Mutating an antibody Fv against a HEPN domain-containing protein

The target, a HEPN domain-containing protein from Weeksellaceae, or possibly one domain of it: MAINNYEDKSDKTHASAVLLNKNNHYNSSIHCYYYSCFQLLKHFLIEVCNYTEQELNDKTKDKDSHNTIITLAKKYFIENGINSTTLFSCLMLVKKHRITADYKQKFVQKSEVEDVEKKTLYFINDIKKRL

The starting Fv, numbered sequentially along each chain: VH: QVQLVQSGAEVKKPGSSVKVSCKASGGSFSDNVVSWVRQAPGQGLEWMGGIRVRYGRTNYAQKFQGRVTITADESSAYMELSSLRSEDTAVYYCATGDRSIGLLYLAYWGQGTLVTVSS VL: DIQMTQSPSTLSASVGDRVTITCRASQNISDQLAWYQQKPGKAPNLLIYKADNLLTGVPSRFSGSGSGTEFTLTISSLQPDDLATYYCQQLGIRSTFGQGTKVEVK

Structure prediction before any mutation:
């Protein structure tokens, strides 16, 4: 069935993050926690915010695709008068740790992974309620 | 490609309820939003609400909050309007989106169902 | 809920005329706007989605423009088949239609 598959991808990426965390692979775990949020956000844009995948591809072709997707999602909340400050603060914190995990020599610590896990669950649960 | 077939016309007394059905064929019903729009004689279009079929999530116009209930099953959507008044006399339409343009844009429309509320 | 105001309510025009219909939103709706055509006794037909995208199969004389709070539907050269009532719709969580614009032959 040719439906939007980003929710299924997000669920599987999240399960991978949990498994990596349990095996003390903290950098990879944070990477997967972040991408589970990002995949779910693309799903949200298509299913709730009235975008097509082609539109999202076109809008991100020559730009920082992560910030573009996040900005489009924030726009929905603003346009509908829904406070999203805490929700997107959680996502941005998770993204910051993913940047460290992916692109800095510093290893992320267990306490950072635990914080990321908590904020990821908050983000995912809030977005899923809105589907 | 998508076809929406609605239930037949109804005559109702004030204070009663009406339930209009909308059967979908062609395309993926579970992947869609079904919206309900009414039009009183000689009047404009009025959005009543909609349901995201896959998730069962509903949104209703403020005017109908508390009187309208929209539901769906495997192939059909239903709109029930309670506490009917004469000003509820209208043609009631169901409509769906198209994933290629966006699910909230009303790309496919049913034929309409006339509901007459008379004393 | 967001109010959508169309103008004019009725428009008389001759075949071949350029016709312009305006829709104003009570708050910024970005580009989340659709235009519909309805002929007597028929269900509406979607013409334009996301403010300026013409649905496949709709004649190219139809065009949409605008963003934010002001939107326009234009028919570049009115044809007899275009005599109808036109509606705009904003696509927020709780959607609303404009009151309609009836286009008549002069």
């Amino acid at each position: 069935m040719a439906i939007n598959n980003y929710e299924d991808k997000s669920d599987k990426t999240h399960a991978s993050a949990v498994l990596l965390n349990k095996n003390n692979h903290y950098n990879s775990s944070i990477h997967c926690y972040y991408y589970s949020c990002f995949q779910l956000l693309k799903h949200f844009l298509i299913e709730v915010c009235n975008y097509t995948e082609q539109e999202l591809n076109d809008k991100t072709k020559d730009k920082d695709s992560h910030n573009t997707i996040i900005t489009l999602a924030k726009k929905y909340f603003i346009e509908n008068g829904i406070n999203s400050t805490t929700l997107f603060s959680c996502l941005m914190l998770v993204k910051k740790h993913r940047i460290t995990a992916d692109y800095k020599q510093k290893f992320v610590q267990k306490s950072e992974v635990e914080d990321v896990e908590k904020k990821t669950l908050y983000f995912i649960n809030d977005i899923k309620k809105r589907l | 490609q998508v076809q929406l077939v609605q239930s037949g016309a109804e005559v109702k007394k004030p204070g009663s309820s009406v339930k209009v059905s909308c059967k979908a064929s062609g395309g993926s019903f579970s992947d869609n939003v079904v919206s309900w729009v009414r039009q009183a004689p000689g009047q404009g279009l009025e959005w009543m609400g909609g349901i995201r079929v896959r998730y069962g999530r509903t949104n209703y116009a403020q005017k109908f909050q508390g009187r309208v209930t929209i539901t769906a099953d495997e192939s059909s959507a239903y709109m029930e309007l309670s506490s009917l008044r004469s000003e509820d006399t209208a043609v009631y339409y169901c409509a769906t989106g198209d994933r290629s343009i966006g699910l909230l844009y009303l790309a496919y429309w049913g034929q309409g169902t006339l509901v007459t509320v008379s004393s | 809920d967001i109010q959508m105001t169309q103008s004019p309510s009725t428009l008389s025009a001759s075949v071949g005329d350029r016709v312009t219909i305006t829709c104003r939103a009570s708050q910024n709706i970005s580009d989340q706007l659709a235009w519909y055509q309805q002929k007597p006794g028929k269900a509406p037909n979607l013409l334009i989605y996301k403010a300026d995208n013409l649905l496949t199969g709709v004649p190219s004389r139809f065009s949409g423009s605008g963003s934010g709070t002001e939107f326009t539907l234009t028919i570049s050269s009115l044809q007899p088949d275009d005599l109808a009532t036109y509606y705009c719709q904003q696509l927020g969580i709780r959607s609303t239609f404009g009151q309609g614009t009836k286009v008549e032959v002069k």

The site centers on the target's helical E47 and the nearby loop residue N50. Heavy-chain R52 and R99 form salt bridges with E47, while CDR-H3 and the light chain gather around N50. CDR-H2 also reaches the target's C-terminus. Every structure and every effect on binding that we discuss is computed, not measured. Each mutant is compared with the parent sequence, meaning the best design so far.

We begin in CDR-H3 with heavy-chain I101→P and L103→F. I101 grazes target T52, and the backbone of L103 hydrogen-bonds to target N50. The mutant underperforms in silico. It yields no reliable pose, so we cannot trace the loss to a contact or to either mutation.

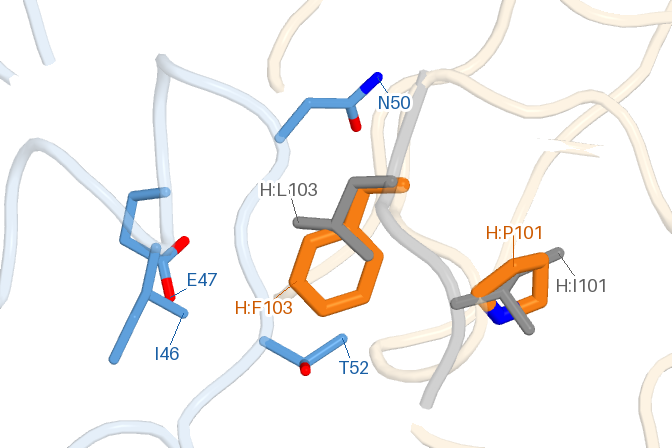
Heavy-chain I101→P and L103→F overlaid on the parent pose near target I46, E47, N50 and T52, with old side chains in gray, new ones in orange and target residues in blue. Throughout, dashed lines are the polar contacts of just the one model drawn; only those that persist from model to model count as bonds in the text.

The next mutant pairs heavy-chain Y55→D with light-chain S30→N. Y55 hydrogen-bonds to target E7 and H43 and rests against L131, while S30 hydrogen-bonds to target K75. Predicted binding is weaker, and the model cannot place the antibody with confidence. An aspartate near target E7 could be repelled, but the two mutations are not separated.

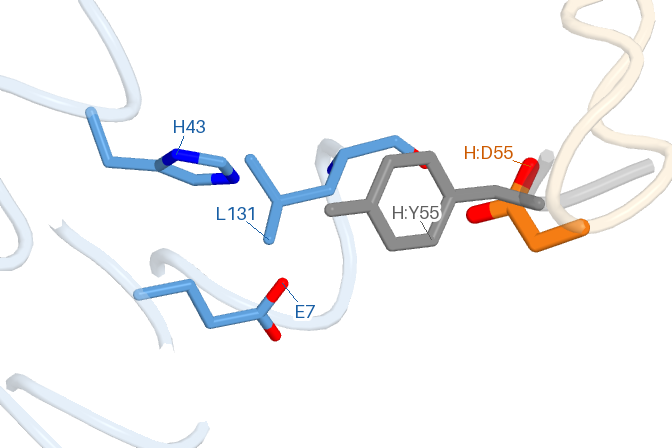
Heavy-chain Y55→D overlaid on the parent pose, with target E7, H43 and L131.

Now take heavy-chain Y105→Q, where the CDR-H3 tyrosine lies against target N50. This mutant outperforms the parent by a wide margin in silico and becomes the parent sequence. The glutamine hydrogen-bonds to N50, and light-chain K50 now packs against that residue too, although heavy-chain R57 and light-chain I93 each give up a contact. A slimmer, polar side chain probably suits the asparagine better and leaves its neighbors more room.

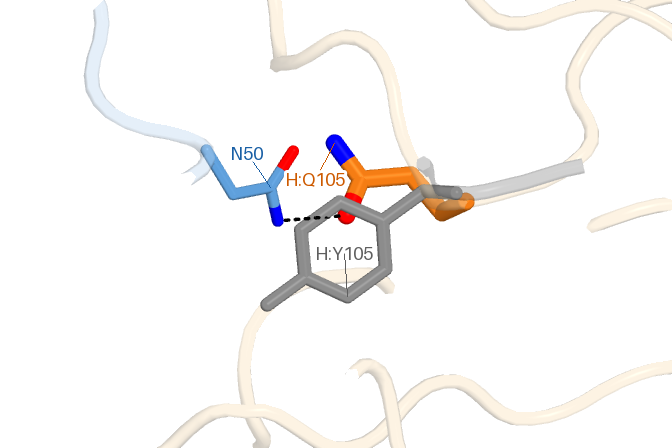
Heavy-chain Y105→Q beside target N50.

Next come heavy-chain R54→K and L104→R. R54, in CDR-H2, only brushes target I3 and N4, whereas L104 packs against target N50 and hydrogen-bonds to it through the backbone. The pair is inferior by the score. Yet K54 forms a salt bridge with target D8, and R104 keeps the N50 contacts while adding hydrogen bonds to the backbone of target E47 and V48. These contacts do not explain the loss.

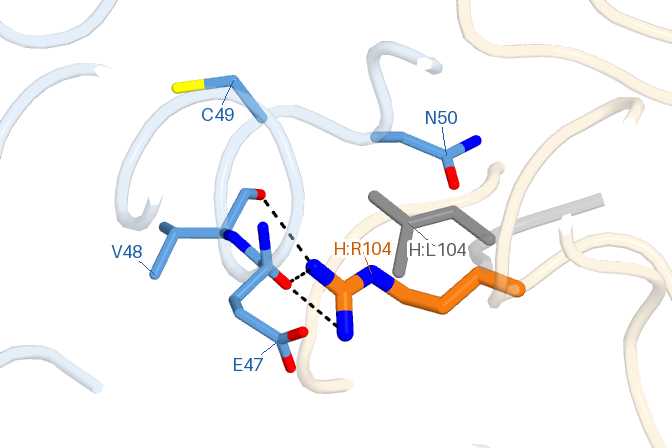
Heavy-chain L104→R with target E47, V48, C49 and N50.

In CDR-L2 we try light-chain K50→Y. The lysine forms a salt bridge with target E55, hydrogen-bonds to the backbone of target N50 and packs against both. Predicted binding is much weaker. The antibody adopts a different pose, in which the tyrosine hydrogen-bonds to E55 and leans on target K59. The lysine's charge and reach may be what hold this side of the interface in register.

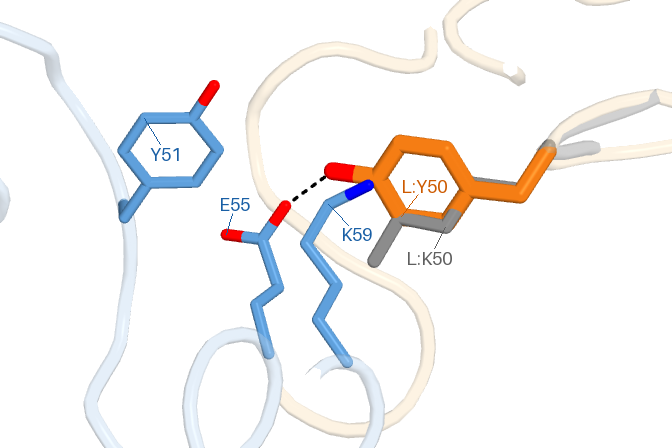
Light-chain K50→Y with target Y51, E55 and K59, the earlier binder overlaid on the new pose.

Here is heavy-chain L103→F on its own. In this parent, the leucine packs against target E47 and its backbone hydrogen-bonds to target N50. The mutation is predicted to be deleterious. Phenylalanine retains those contacts, but heavy-chain Y55 stops packing against target E7. Perhaps the larger ring slightly alters how the antibody sits.

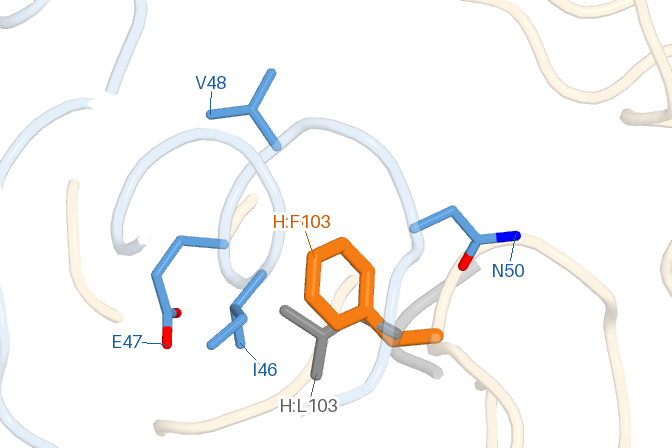
Heavy-chain L103→F with target I46, E47, V48 and N50.

Heavy-chain R57→L takes us to the target's C-terminus, where this CDR-H2 arginine hydrogen-bonds to the backbone of R130 and L131 and lies against L131. The mutant underperforms in silico. Leucine packs against both residues, and heavy-chain R52 gains contact with target V48, but the hydrogen bonds from position 57 are gone. Nonpolar contact seems a poor substitute for them.

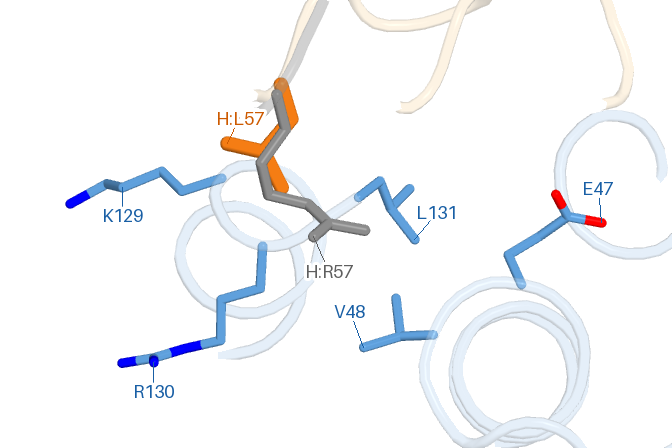
Heavy-chain R57→L with target E47, V48, K129, R130 and L131.

What about heavy-chain R52→K, which replaces a CDR-H2 arginine that is salt-bridged to target E47? It is predicted to be neutral, and the parent stays. The lysine hydrogen-bonds to the E47 backbone instead. Heavy-chain R57 moves a hydrogen bond from target R130 to K129, and light-chain Q27 and I93 lose touch with target E79 and Y76, respectively. This particular salt bridge appears dispensable, at least when another basic residue stands in.

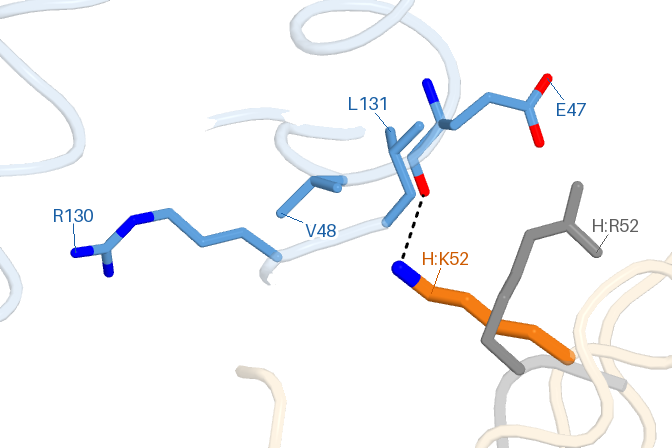
Heavy-chain R52→K with target E47, V48, R130 and L131.

Back in CDR-H3, heavy-chain G102→Y puts a ring where glycine makes only glancing contact with target N50 and T52. The mutant is far inferior by the score. The tyrosine packs against target N50, T52 and E55 and hydrogen-bonds to E55, but heavy-chain Q105 loses its hydrogen bond to N50 and light-chain K50 loses its packing there. The ring may crowd those neighbors, or the loop may need glycine's backbone freedom.

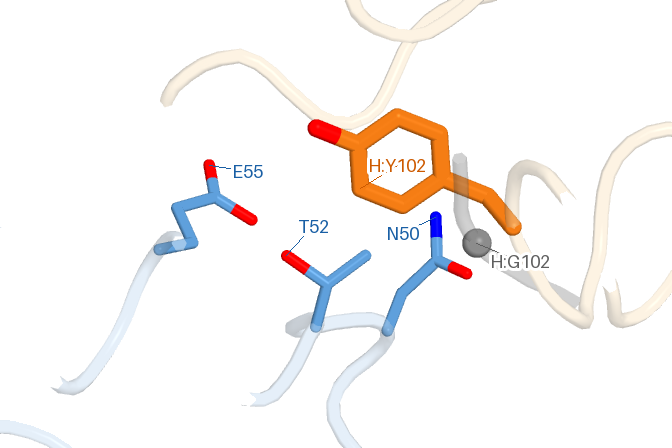
Heavy-chain G102→Y with target N50, T52 and E55.

With heavy-chain R57→I, we return to the arginine that hydrogen-bonds to the backbone of target R130 and L131. Predicted binding is weaker. Isoleucine merely packs against L131, as heavy-chain R52 now does, and light-chain I93 parts from target Y76. Like leucine, isoleucine has no side-chain donor, which suggests that polar reach matters at this position.

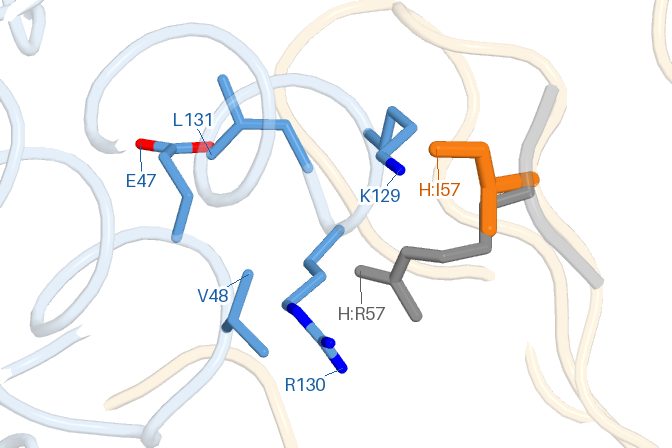
Heavy-chain R57→I with target E47, V48, K129, R130 and L131.

Consider heavy-chain G102→P together with L104→V. The glycine skims target N50 and T52, and the leucine holds N50 by packing and a backbone hydrogen bond. The combination is predicted to be strongly deleterious. No dependable pose emerges. Proline and β-branched valine both restrict the backbone and could distort the loop, though we cannot apportion the effect.

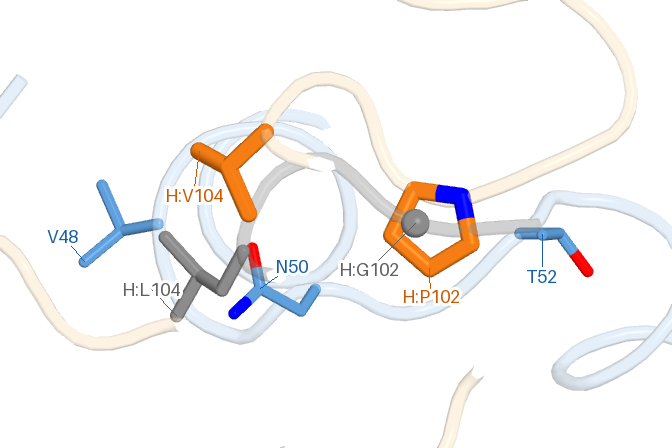
Heavy-chain G102→P and L104→V with target V48, N50 and T52.

Now heavy-chain L104→R appears alone, replacing the leucine that lies against target N50 and bonds to it through the backbone. It is inferior by the score. Arginine preserves those contacts and adds a hydrogen bond to the backbone of target E47. The contacts again give no explanation, but one possibility is that partly burying a charge costs more than the new bond returns.

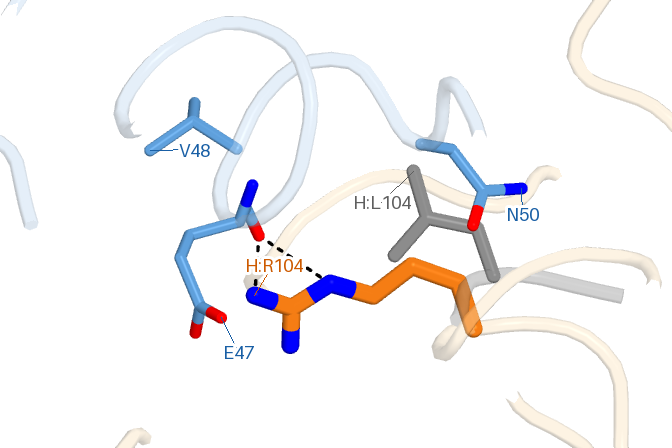
Heavy-chain L104→R with target E47, V48 and N50.

Heavy-chain R99→Y replaces the CDR-H3 arginine that forms a salt bridge with target E47. Predicted binding is stronger, and this mutant is our new parent sequence. The tyrosine hydrogen-bonds to E47 and packs against target A2, I3, N4, I46 and E47, bridging the N-terminus and the helix. That broad contact plausibly outweighs the lost salt bridge. The gain comes even though heavy-chain Q105 lets go of its hydrogen bond to target N50 and light-chain D31 approaches the like-charged target E55.

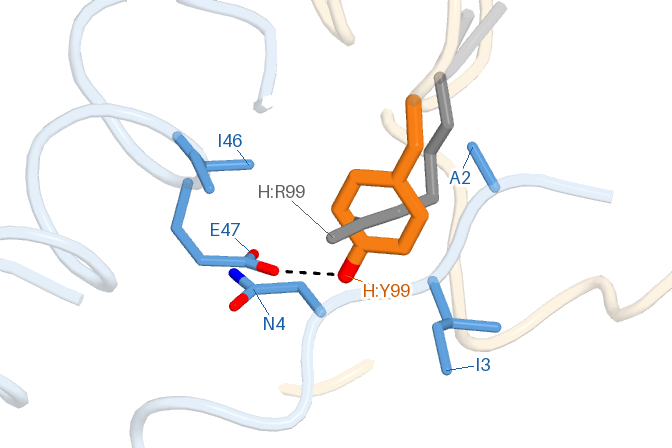
Heavy-chain R99→Y with target A2, I3, N4, I46 and E47.

In CDR-H1, heavy-chain G27→T changes a glycine that scarcely reaches target M1. The mutant underperforms in silico. Threonine makes no more of M1, while heavy-chain Q105 regains its hydrogen bond and light-chain D31 moves away from target E55. Those changes look favorable, so the contacts leave this result unexplained.

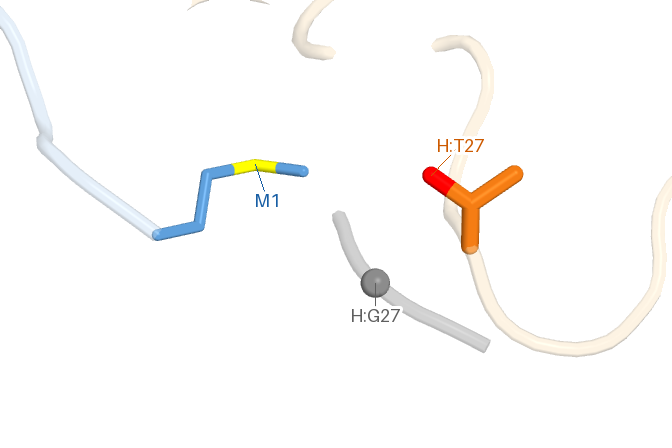
Heavy-chain G27→T near target M1.

We revisit heavy-chain L103→F, now alongside Y99. The leucine still packs against target E47 and bonds to target N50 through its backbone. Predicted binding is much weaker. Phenylalanine keeps the backbone bond but leaves E47, and heavy-chain Y99 loses both its hydrogen bond and its packing with E47. Recovering the Q105 bond and easing the light-chain D31 repulsion do not compensate. The two rings may compete for space, which would explain the larger penalty in this parent.

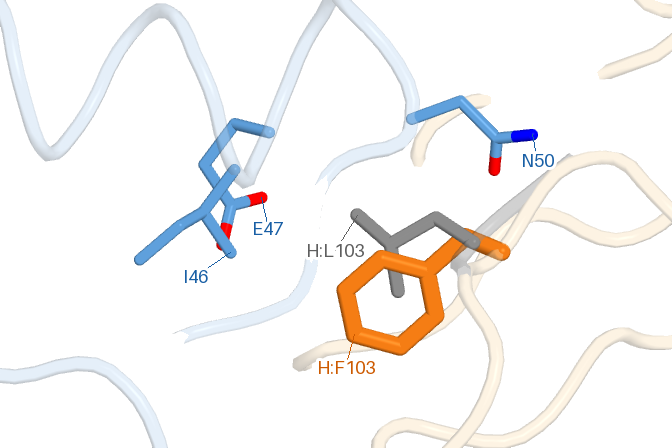
Heavy-chain L103→F with target I46, E47 and N50.

Another CDR-H3 mutant combines heavy-chain S100→I and G102→Q. The serine lightly touches target A2 and T52, and the glycine target N50 and T52. It underperforms badly in silico, and its pose is too uncertain to read. Neither mutation is isolated, but every mutant that replaces G102 has fared much worse, consistent with a need for glycine there.

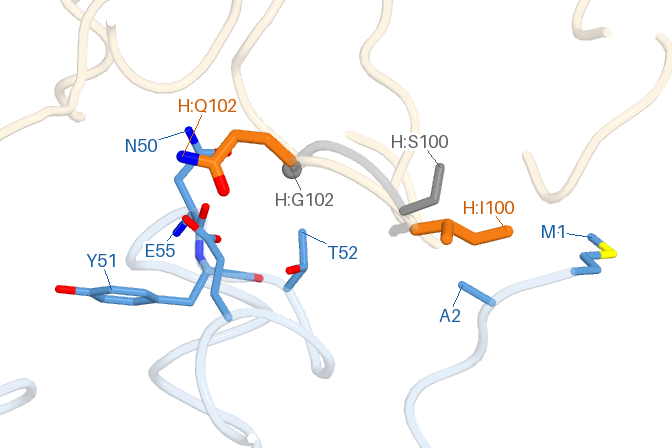
Heavy-chain S100→I and G102→Q overlaid on the parent pose, with target M1, A2, N50, Y51, T52 and E55.

Now we pair heavy-chain L103→P with light-chain I93→L. L103 packs against target E47 and makes its backbone hydrogen bond to N50, while I93, in CDR-L3, rests on target Y76. The mutant is superior by the score and becomes the parent sequence. The pose shifts, so that P103 packs against target I46 and N50, and L93 against target V48 and L131. Heavy-chain D31 meets target I3, and heavy-chain R52 adds packing and a bond to the backbone of target E47. Heavy-chain Y55 gives up its hydrogen bonds to target E7 and H43 and its contact with L131. A compact proline may steady the loop while leucine finds a nonpolar patch, but neither can be credited alone.

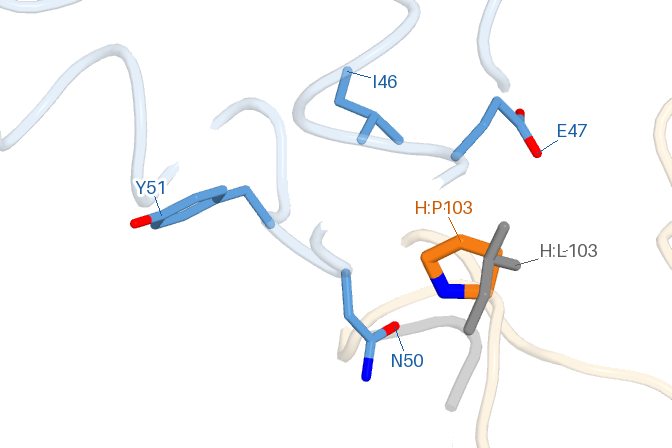
Heavy-chain L103→P with target I46, E47, N50 and Y51.

That mutant is the best design overall, carrying heavy-chain R99→Y, L103→P and Y105→Q and light-chain I93→L. Its predicted binding is far stronger than that of the starting Fv, and its interface is modelled with confidence.

Its sequence: VH: QVQLVQSGAEVKKPGSSVKVSCKASGGSFSDNVVSWVRQAPGQGLEWMGGIRVRYGRTNYAQKFQGRVTITADESSAYMELSSLRSEDTAVYYCATGDYSIGPLQLAYWGQGTLVTVSS VL: DIQMTQSPSTLSASVGDRVTITCRASQNISDQLAWYQQKPGKAPNLLIYKADNLLTGVPSRFSGSGSGTEFTLTISSLQPDDLATYYCQQLGLRSTFGQGTKVEVK

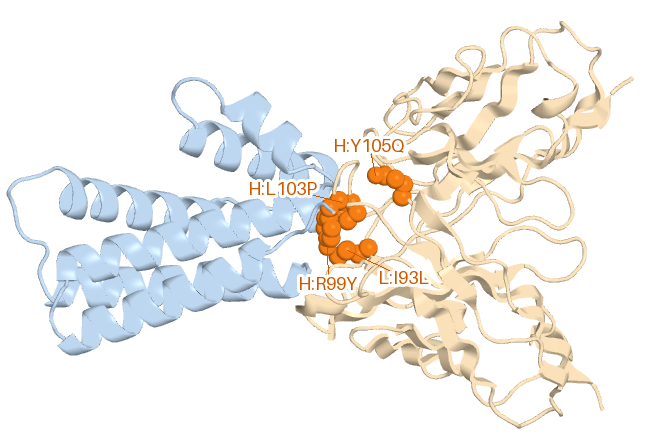
The whole final complex, with the target in pale blue, the binder in pale orange and side chains that differ from the start as orange spheres.

So what does this target want from a binder? Around target N50, the predictions favor leucine at heavy-chain 104 and glutamine over tyrosine at 105, supported by light-chain Q32 and by light-chain K50, which also pairs with target E55. At target E47 they favor heavy-chain Y99, which combines a hydrogen bond with packing that extends to the target's N-terminus. Heavy-chain 52 also engages E47, and arginine or lysine served about equally there when compared.

Heavy-chain P103 and light-chain L93 are favored as a pair, covering target I46, N50, V48 and L131. Heavy-chain 57 does best as arginine, which in the final model forms a salt bridge with target E7 and packs against L131. Beside it, heavy-chain R54 pairs with target D8 and Y55 lies against target E7, D8 and H43, although neither position was tested alone.

The predictions favor keeping the glycines at heavy-chain 27 and 102. They argue against phenylalanine at heavy-chain 103, arginine at 104, leucine or isoleucine at 57, and tyrosine at light-chain 50. Above all, they discourage added bulk in the middle of CDR-H3, where a larger side chain can disturb its neighbors' hold on target E47 and N50.